# Tuning a nanobody against a DJ-1/PfpI family protein

The target, a DJ-1/PfpI family protein from Lactobacillales: MKTAVFLLLNEYADWEGAYLSSQLNQLTDWTVKTASIQKTIHSIGGFQTKVDYSINEIPLETELLVLIGGNSWHINSLEITNLIKNRLVAGKTVAAICGRVMSNIQTCLDSWKNKL

The starting nanobody: QVQLQESGGGTVQPGGSLKLSCSAAPERNIIILKMGWFRQAPGQEREFVAGIDLVDGSTYYADSVKGRFTISRDNAMNAVYLQMNSVKAEDTAVYYCAAGLMVDDVGEEEEYDYWGQGTQVTVSS

Predicted complex (target, then binder):
């Protein structure tokens, strides 16, 4: 059983993860879970989401961490950067959807490349 | 897990000032998302004093300390301070530092996962 964890911050972009999560969760060897920095968040589209994990609870064996963009990525959070860095150091896969998310990830990836 | 160490407690006169410190030593890969101060006076339940969301820097205060106490954090992100000004006799208590792994409900002690041993503050004339 492979797990994809979608990282959703408050004001997440509903449309960015909708197709991928729907396709993955219908596969018999995949399950979709959600994570955030708080228990309950709201999407740009007004949906309330109770997440499965805090960012500290994401299982080590998680196959894929998917970063979903939205209005909250304007904050340069050291905590979110550390989550991404820890996954990359462990050789685990991270995917990102949205330009704001890509800006934060690129900063983390550049730092990691300089230390390889 | 996370080890929390309070310091700065002691005796202070009414109207005086005192600064409490709390340092956190998390194990590898533990990300602290909020920190707070709670206090317990003799014969009373432990109560929220001040807290900080470490992701966005928002600060929160109990009504009894607003305008007198200030919570702040170290630039290193693993230490917080409580500046206590204009202290009153009712501020006498054991002050506990706490750390949480989610930013929800900063004022609720049930939402904190790790606790320090406490440091005594005594306001006496």
């Amino acid at each position: 059983m492979k797990t994809a964890v979608f990282l959703l911050l408050n004001e997440y972009a509903d449309w960015e993860g909708a197709y991928l999560s729907s396709q993955l969760n219908q596969l018999t060897d995949w399950t979709v879970k959600t994570a955030s920095i708080q228990k309950t968040i709201h999407s740009i589209g007004g949906f309330q989401t109770k997440v499965d994990y805090s960012i500290n609870e994401i299982p080590l064996e998680t196959e894929l961490l998917v970063l979903i963009g939205g209005n909250s990525w304007h904050i340069n959070s050291l905590e979110i950067t550390n989550l991404i860095k820890n996954r990359l150091v462990a050789g685990k896969t991270v995917a990102a959807i949205c330009g704001r998310v890509m800006s934060n990830i690129q900063t983390c990836l550049d730092s990691w490349k300089n230390k390889l | 897990q996370v080890q929390l160490q309070e310091s700065g407690g002691g005796t202070v006169q009414p109207g005086g000032s005192l600064k409490l410190s709390c340092s956190a030593a998390p194990e590898r890969n533990i990300i602290i998302l909020k920190m707070g101060w709670f206090r317990q006076a003799p014969g009373q339940e432990r109560e929220f004093v001040a807290g900080i969301d470490l992701v966005d820097g928002s600060t929160y205060y109990a009504d009894s300390v607003k305008g007198r106490f200030t919570i702040s954090r170290d630039n290193a992100m693993n230490a917080v301070y409580l500046q206590m000004n204009s202290v009153k006799a009712e501020d006498t208590a054991v002050y506990y530092c706490a750390a949480g792994l989610m930013v929800d409900d900063v004022g609720e002690e049930e939402e904190y996962d790790y606790w320090g041993q406490g440091t005594q503050v005594t306001v006496s004339s």

Every structure and binding effect described here is a computational prediction, not a measurement. Numbering runs sequentially along each chain and follows no antibody scheme.

The site mixes hydrophobic and polar side chains. In the binder's CDR1 loop, Ile31 and Leu33 rest against target Ile55 and Glu79, while Val55 of CDR2 meets target Ile37. CDR3 follows target Ile37, Gln38 and Lys39, forming hydrogen bonds and a salt bridge.

## CDR1 and CDR3

The binder is first altered by I31T+L33I, and its predicted grip loosens. Binder Ile31 originally contacts target Ile55, Glu79 and Leu83. Threonine is smaller and more polar, which may suit that surface poorly, but the variant cannot be placed reliably, so its contacts are unknown.

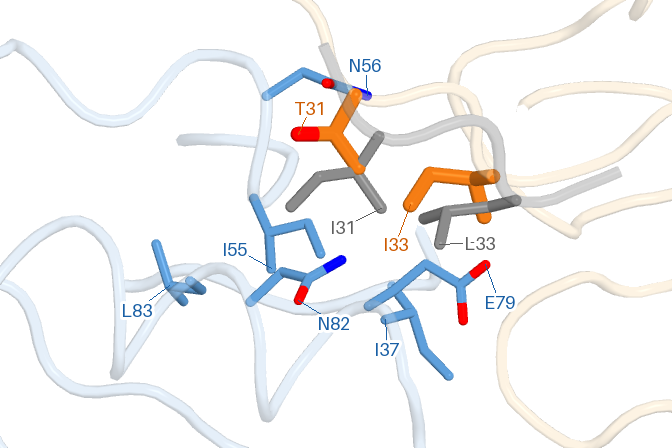
I31T+L33I near target Ile37, Ile55, Glu79 and Leu83, with old side chains gray, new ones orange and target residues blue. Here and below, any dashes link polar atoms that lie close in one sampled model; the text counts only contacts that most of the models share.

The N29G+L33V+L101P+E111F variant is predicted to associate less readily than the starting design. Its pose is uncertain, though phenylalanine cannot reproduce the salt bridge from binder Glu111 to target Lys39, and valine has less reach than Leu33. Any of the four mutations could contribute.

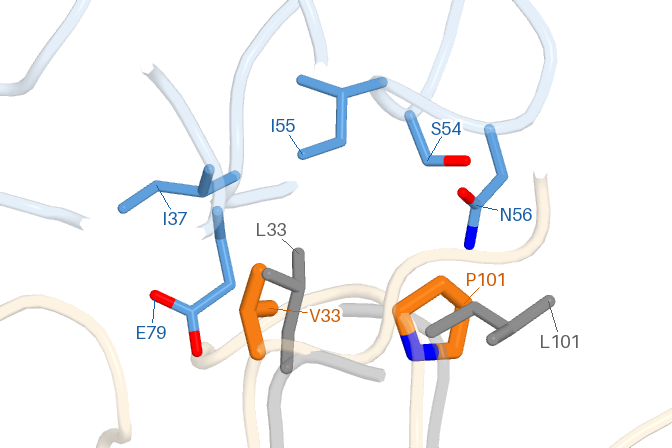
L33V+L101P beside target Ile37, Ile55, Asn56 and Glu79.

L33Y+D104E is expected to lower affinity, and no dependable pose emerges. Tyrosine may crowd the space binder Leu33 fills among target Ile37, Ile55 and Glu79. Glutamate keeps the charge of binder Asp104 but may be too long to keep its hydrogen bond to the target's Lys39 backbone.

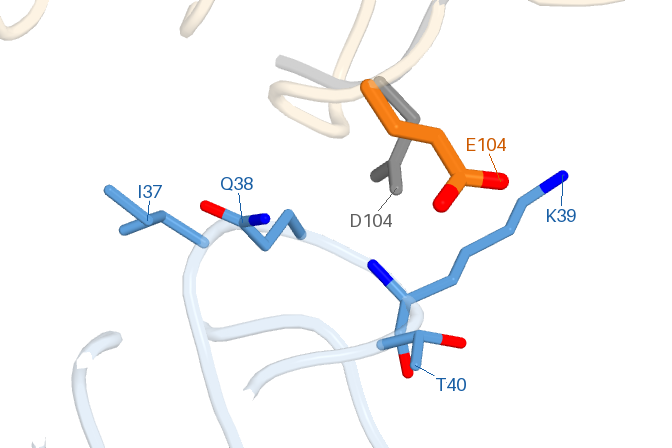
D104E overlaid on the earlier pose, beside target Gln38, Lys39 and Thr40.

## Around CDR2 and target Glu79

Still working from the starting design, L54F tightens the modelled grip. Binder Leu54 only grazes target Glu79, whereas phenylalanine lies against it. Even a charged residue has a hydrocarbon stem, which a broad ring can plausibly cover. This becomes the best design so far.

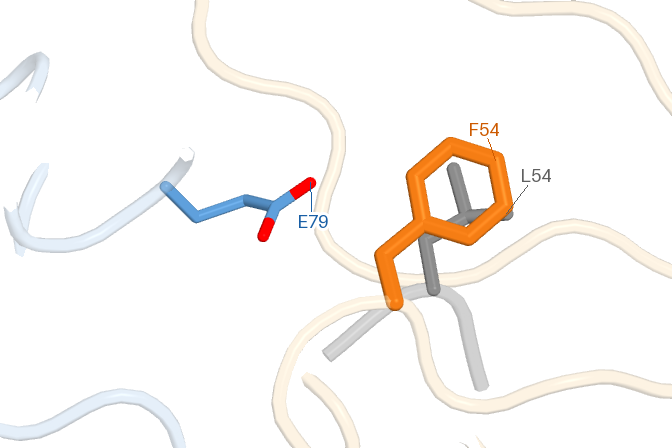
L54F next to target Glu79.

With L33F+F54V, the binder is predicted to associate far less readily than the best design so far. The new contacts are unresolved, but the design gives up the ring on target Glu79 and adds bulk at binder position 33, either of which could hurt.

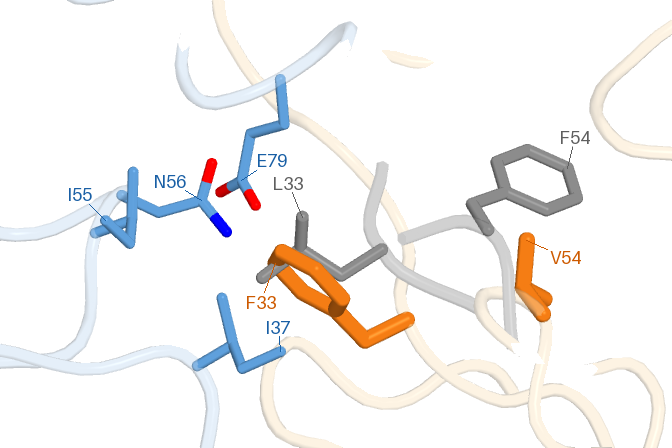
L33F+F54V near target Ile37, Ile55 and Glu79.

F54I+D56E is expected to reduce affinity, with the binder's placement left in doubt. Binder Asp56 has no stable target contact to lose, so suspicion falls on removing the Phe54 ring, although the pair does not isolate it.

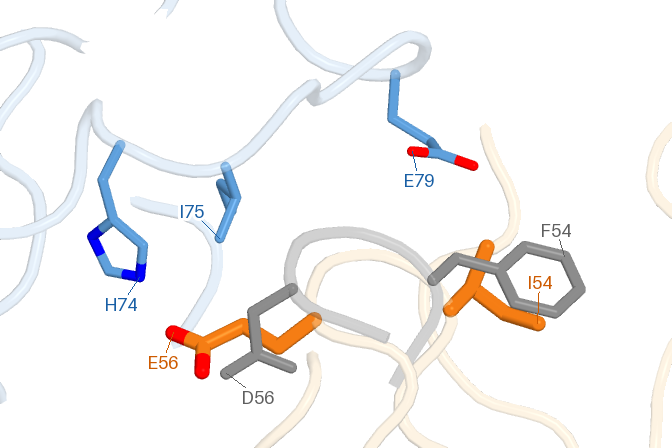
F54I+D56E near target His74, Ile75 and Glu79.

## Across the three loops

Introducing I30L+D56G+V103I+E111D loosens the predicted hold and yields no trustworthy pose. Binder Val103 pairs its backbone with target Ile37, and Glu111 reaches target Lys39. A larger side chain at 103 or a shorter acid at 111 might strain those links. The L54F design remains the best so far.

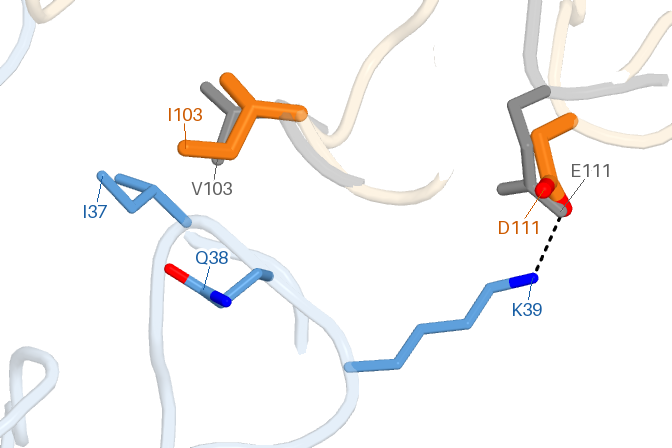
V103I+E111D along target Ile37, Gln38 and Lys39.

The N29D+V55F+L101G+V103T variant is predicted to associate far more readily, and all four mutations carry forward. Binder Phe55 keeps valine's contact with target Ile37 and extends to Ile75 and Ser77. Binder Thr103, shaped like valine but bearing a hydroxyl, retains the backbone pairing and adds a hydrogen bond to the target's Ile37 backbone. Binder Asp29 hydrogen-bonds to target Asn86, previously only brushed, while Gly101 stays marginal. Several gains are plausible, and none can take sole credit.

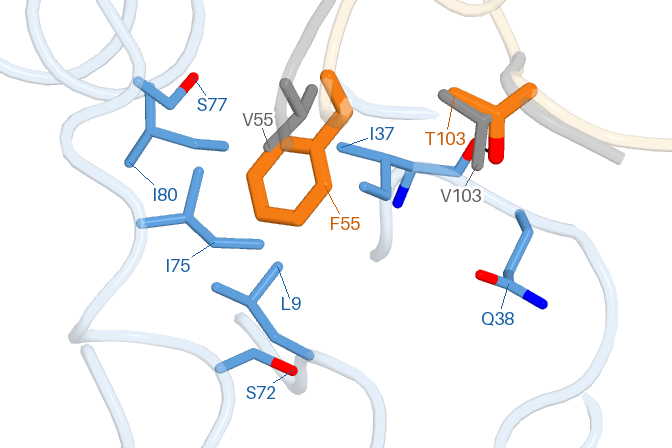
V55F+V103T among target Leu9, Ile37, Gln38, Ile75 and Ser77.

G101R is expected to lower affinity and is dropped. Arginine leans on target Asn56, which glycine hardly reaches, and binder Phe55 gains target Leu9 and Ser72. However, binder Thr103 trades its added bond to target Ile37 for one to Gln38, and binder Ile31 loses target Asn82. These indirect losses may outweigh the gains.

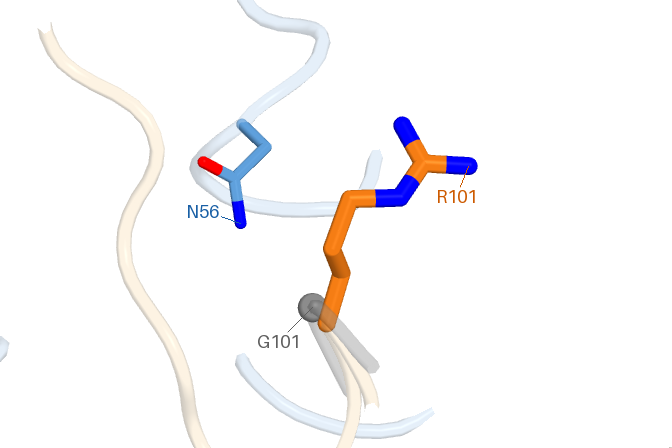
G101R beside target Asn56.

The binder is next altered by D29N+G101L, restoring two original residues, and its computed grip tightens. Both are kept. Binder Asn29 still hydrogen-bonds to target Asn86, so that bond appears not to need a charge. Binder Leu101 settles against target Asn56, and Phe55 spreads onto target Leu9, Ser72 and Ile80. Evidently a successful group of mutations can include some worth undoing.

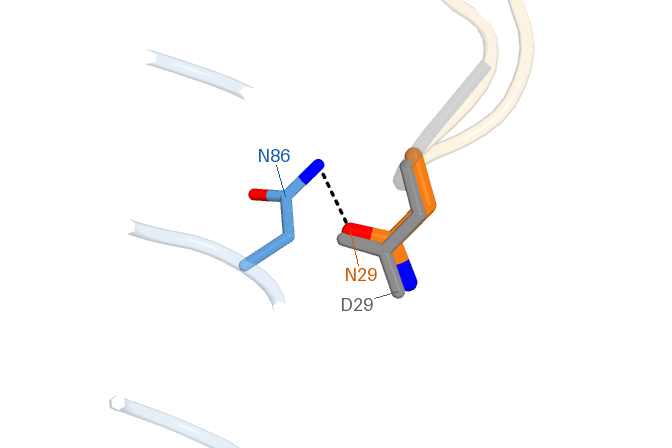
D29N beside target Asn86.

## CDR3 and the loop around target Lys39

Carrying R28G+M102W, the nanobody is predicted to associate more readily and becomes the best design so far. Tryptophan keeps methionine's contacts with target Ile37, Gln38, Lys39 and Ser54 and adds Val51 and Tyr53, although binder Asn29 loses its hydrogen bond. Binder position 28 makes no lasting contact in either form, so the wider coverage of the indole ring is the likelier explanation.

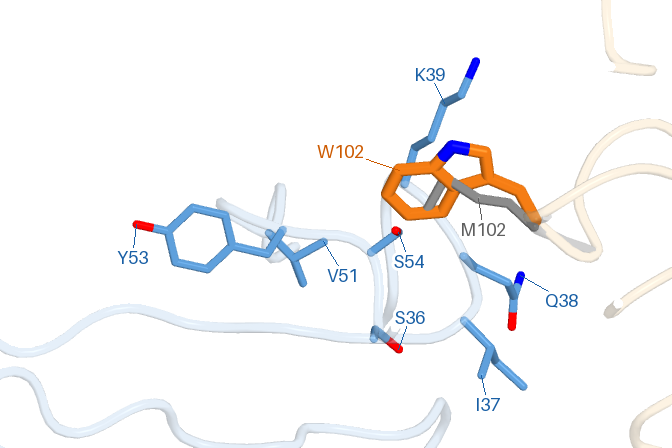
M102W among target Ile37, Lys39, Val51, Tyr53 and Ser54.

W102M+E111D is expected to weaken binding and is set aside. Methionine gives up target Val51 and Tyr53, while binder Asp111 preserves the salt bridge to target Lys39. This supports a role for tryptophan, without excluding a cost from the shorter acid.

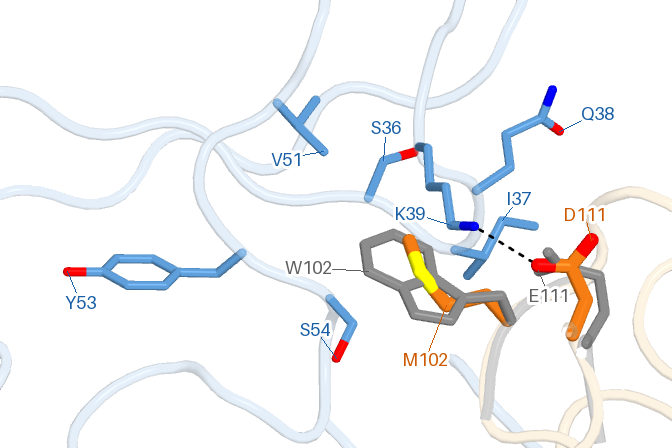
W102M+E111D near target Lys39, Val51 and Tyr53.

Under I30L+D104W, the modelled grip loosens greatly. Binder Leu30 makes fuller contact with target Asn56, and Trp104 lies on target Asn10 and Gln38. However, Asp104's contact with target Lys39 disappears, backbone hydrogen bond included. The new packing probably cannot replace a well-placed polar interaction.

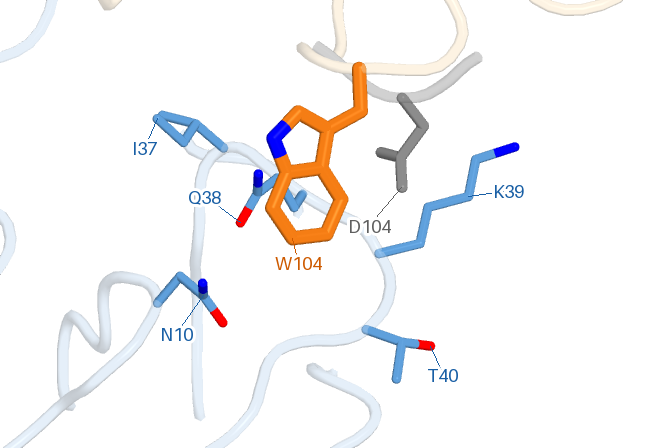
D104W near target Asn10, Gln38 and Lys39.

## Around target Ile37, Ile55 and Ile75

The I31L+I32V+D56F+D104L variant is predicted to associate far less readily than the best design so far, with no reliable pose to explain why. Leucine cannot make binder Asp104's side-chain hydrogen bond, and at binder position 31 its different branching may fit target Ile55 and Leu83 less well.

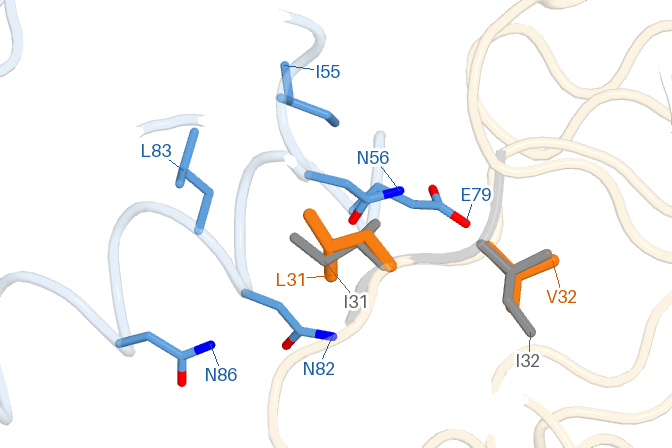
I31L+I32V near target Ile55, Glu79, Asn82 and Leu83.

F55I is expected to lower affinity sharply. The new isoleucine retains target Ile37 and Ile75 and picks up Glu79, but loses Leu9, Ser72, Ser77 and Ile80. Binder Ile31 also slips off target Asn82. This single mutation suggests that hydrophobicity alone is insufficient here, and that the ring's reach and flat shape matter.

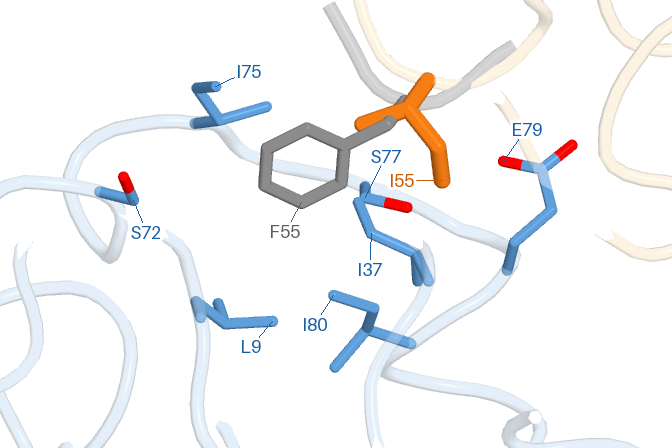
F55I among target Leu9, Ile37, Ser72, Ile75, Ser77 and Ile80.

Applied to the best design so far, I31K+I32N+F54L+F55A greatly loosens the predicted hold. Its contacts cannot be assigned, but it removes both CDR2 rings and puts a charge where binder Ile31 meets target Ile55 and Leu83. Lost hydrophobic packing is a reasonable inference.

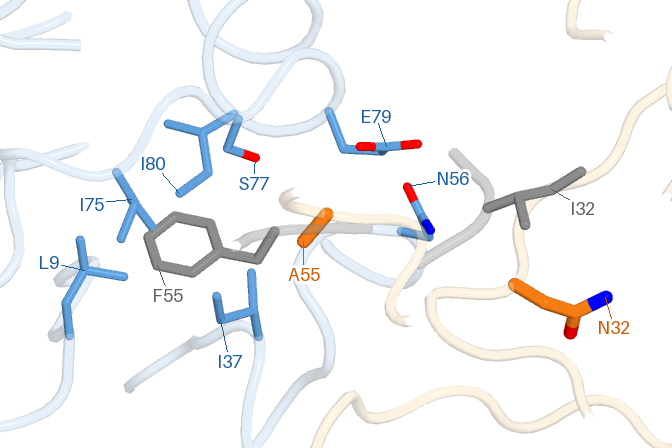
F55A+I32N near target Leu9, Ile37, Ile75 and Glu79.

With L33Y+D104S, the binder is predicted to associate far less readily, and its position is again uncertain. Serine may be too short to stand in for binder Asp104 at target Lys39, and tyrosine too bulky to replace binder Leu33. Neither is retained.

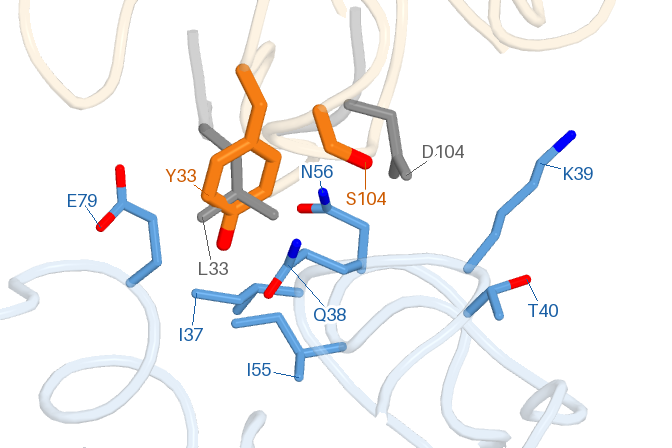
L33Y+D104S near target Ile37, Lys39, Ile55 and Glu79.

## The whole interface

The best design overall is R28G+L54F+V55F+M102W+V103T, predicted to bind far better than the start through a confidently modelled interface.

Its sequence: QVQLQESGGGTVQPGGSLKLSCSAAPEGNIIILKMGWFRQAPGQEREFVAGIDFFDGSTYYADSVKGRFTISRDNAMNAVYLQMNSVKAEDTAVYYCAAGLWTDDVGEEEEYDYWGQGTQVTVSS

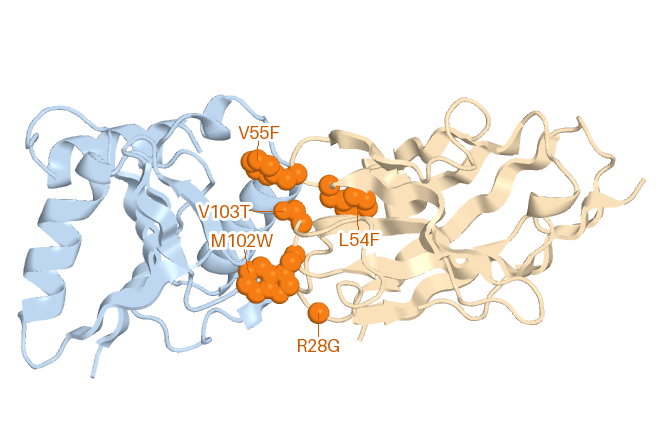
The final complex, with the target pale blue, the binder pale orange and side chains that differ from the start as orange spheres.

The predictions favor aromatic side chains at three binder positions: Phe54 against target Glu79, Phe55 across target Leu9, Ile37, Ile75 and Ile80, and Trp102 reaching target Val51 and Tyr53. Single mutations support the two phenylalanines, while the case for tryptophan rests on paired ones. In CDR1, they favor keeping aliphatic Ile31 and Leu33 against target Ile55.

The favored polar contacts come from binder Thr103 and Asp104, short side chains that hydrogen-bond to the target backbone at Ile37 and Lys39. Salt bridges join binder Glu111 to target Lys39, and the binder's framework Arg73 to target Glu79.

The predictions discourage shrinking the rings, placing arginine at binder position 101, and replacing binder Ile31, Leu33 or Asp104. Every design altering one of those last three fares worse, even with a similar side chain, though each is tested only alongside other mutations.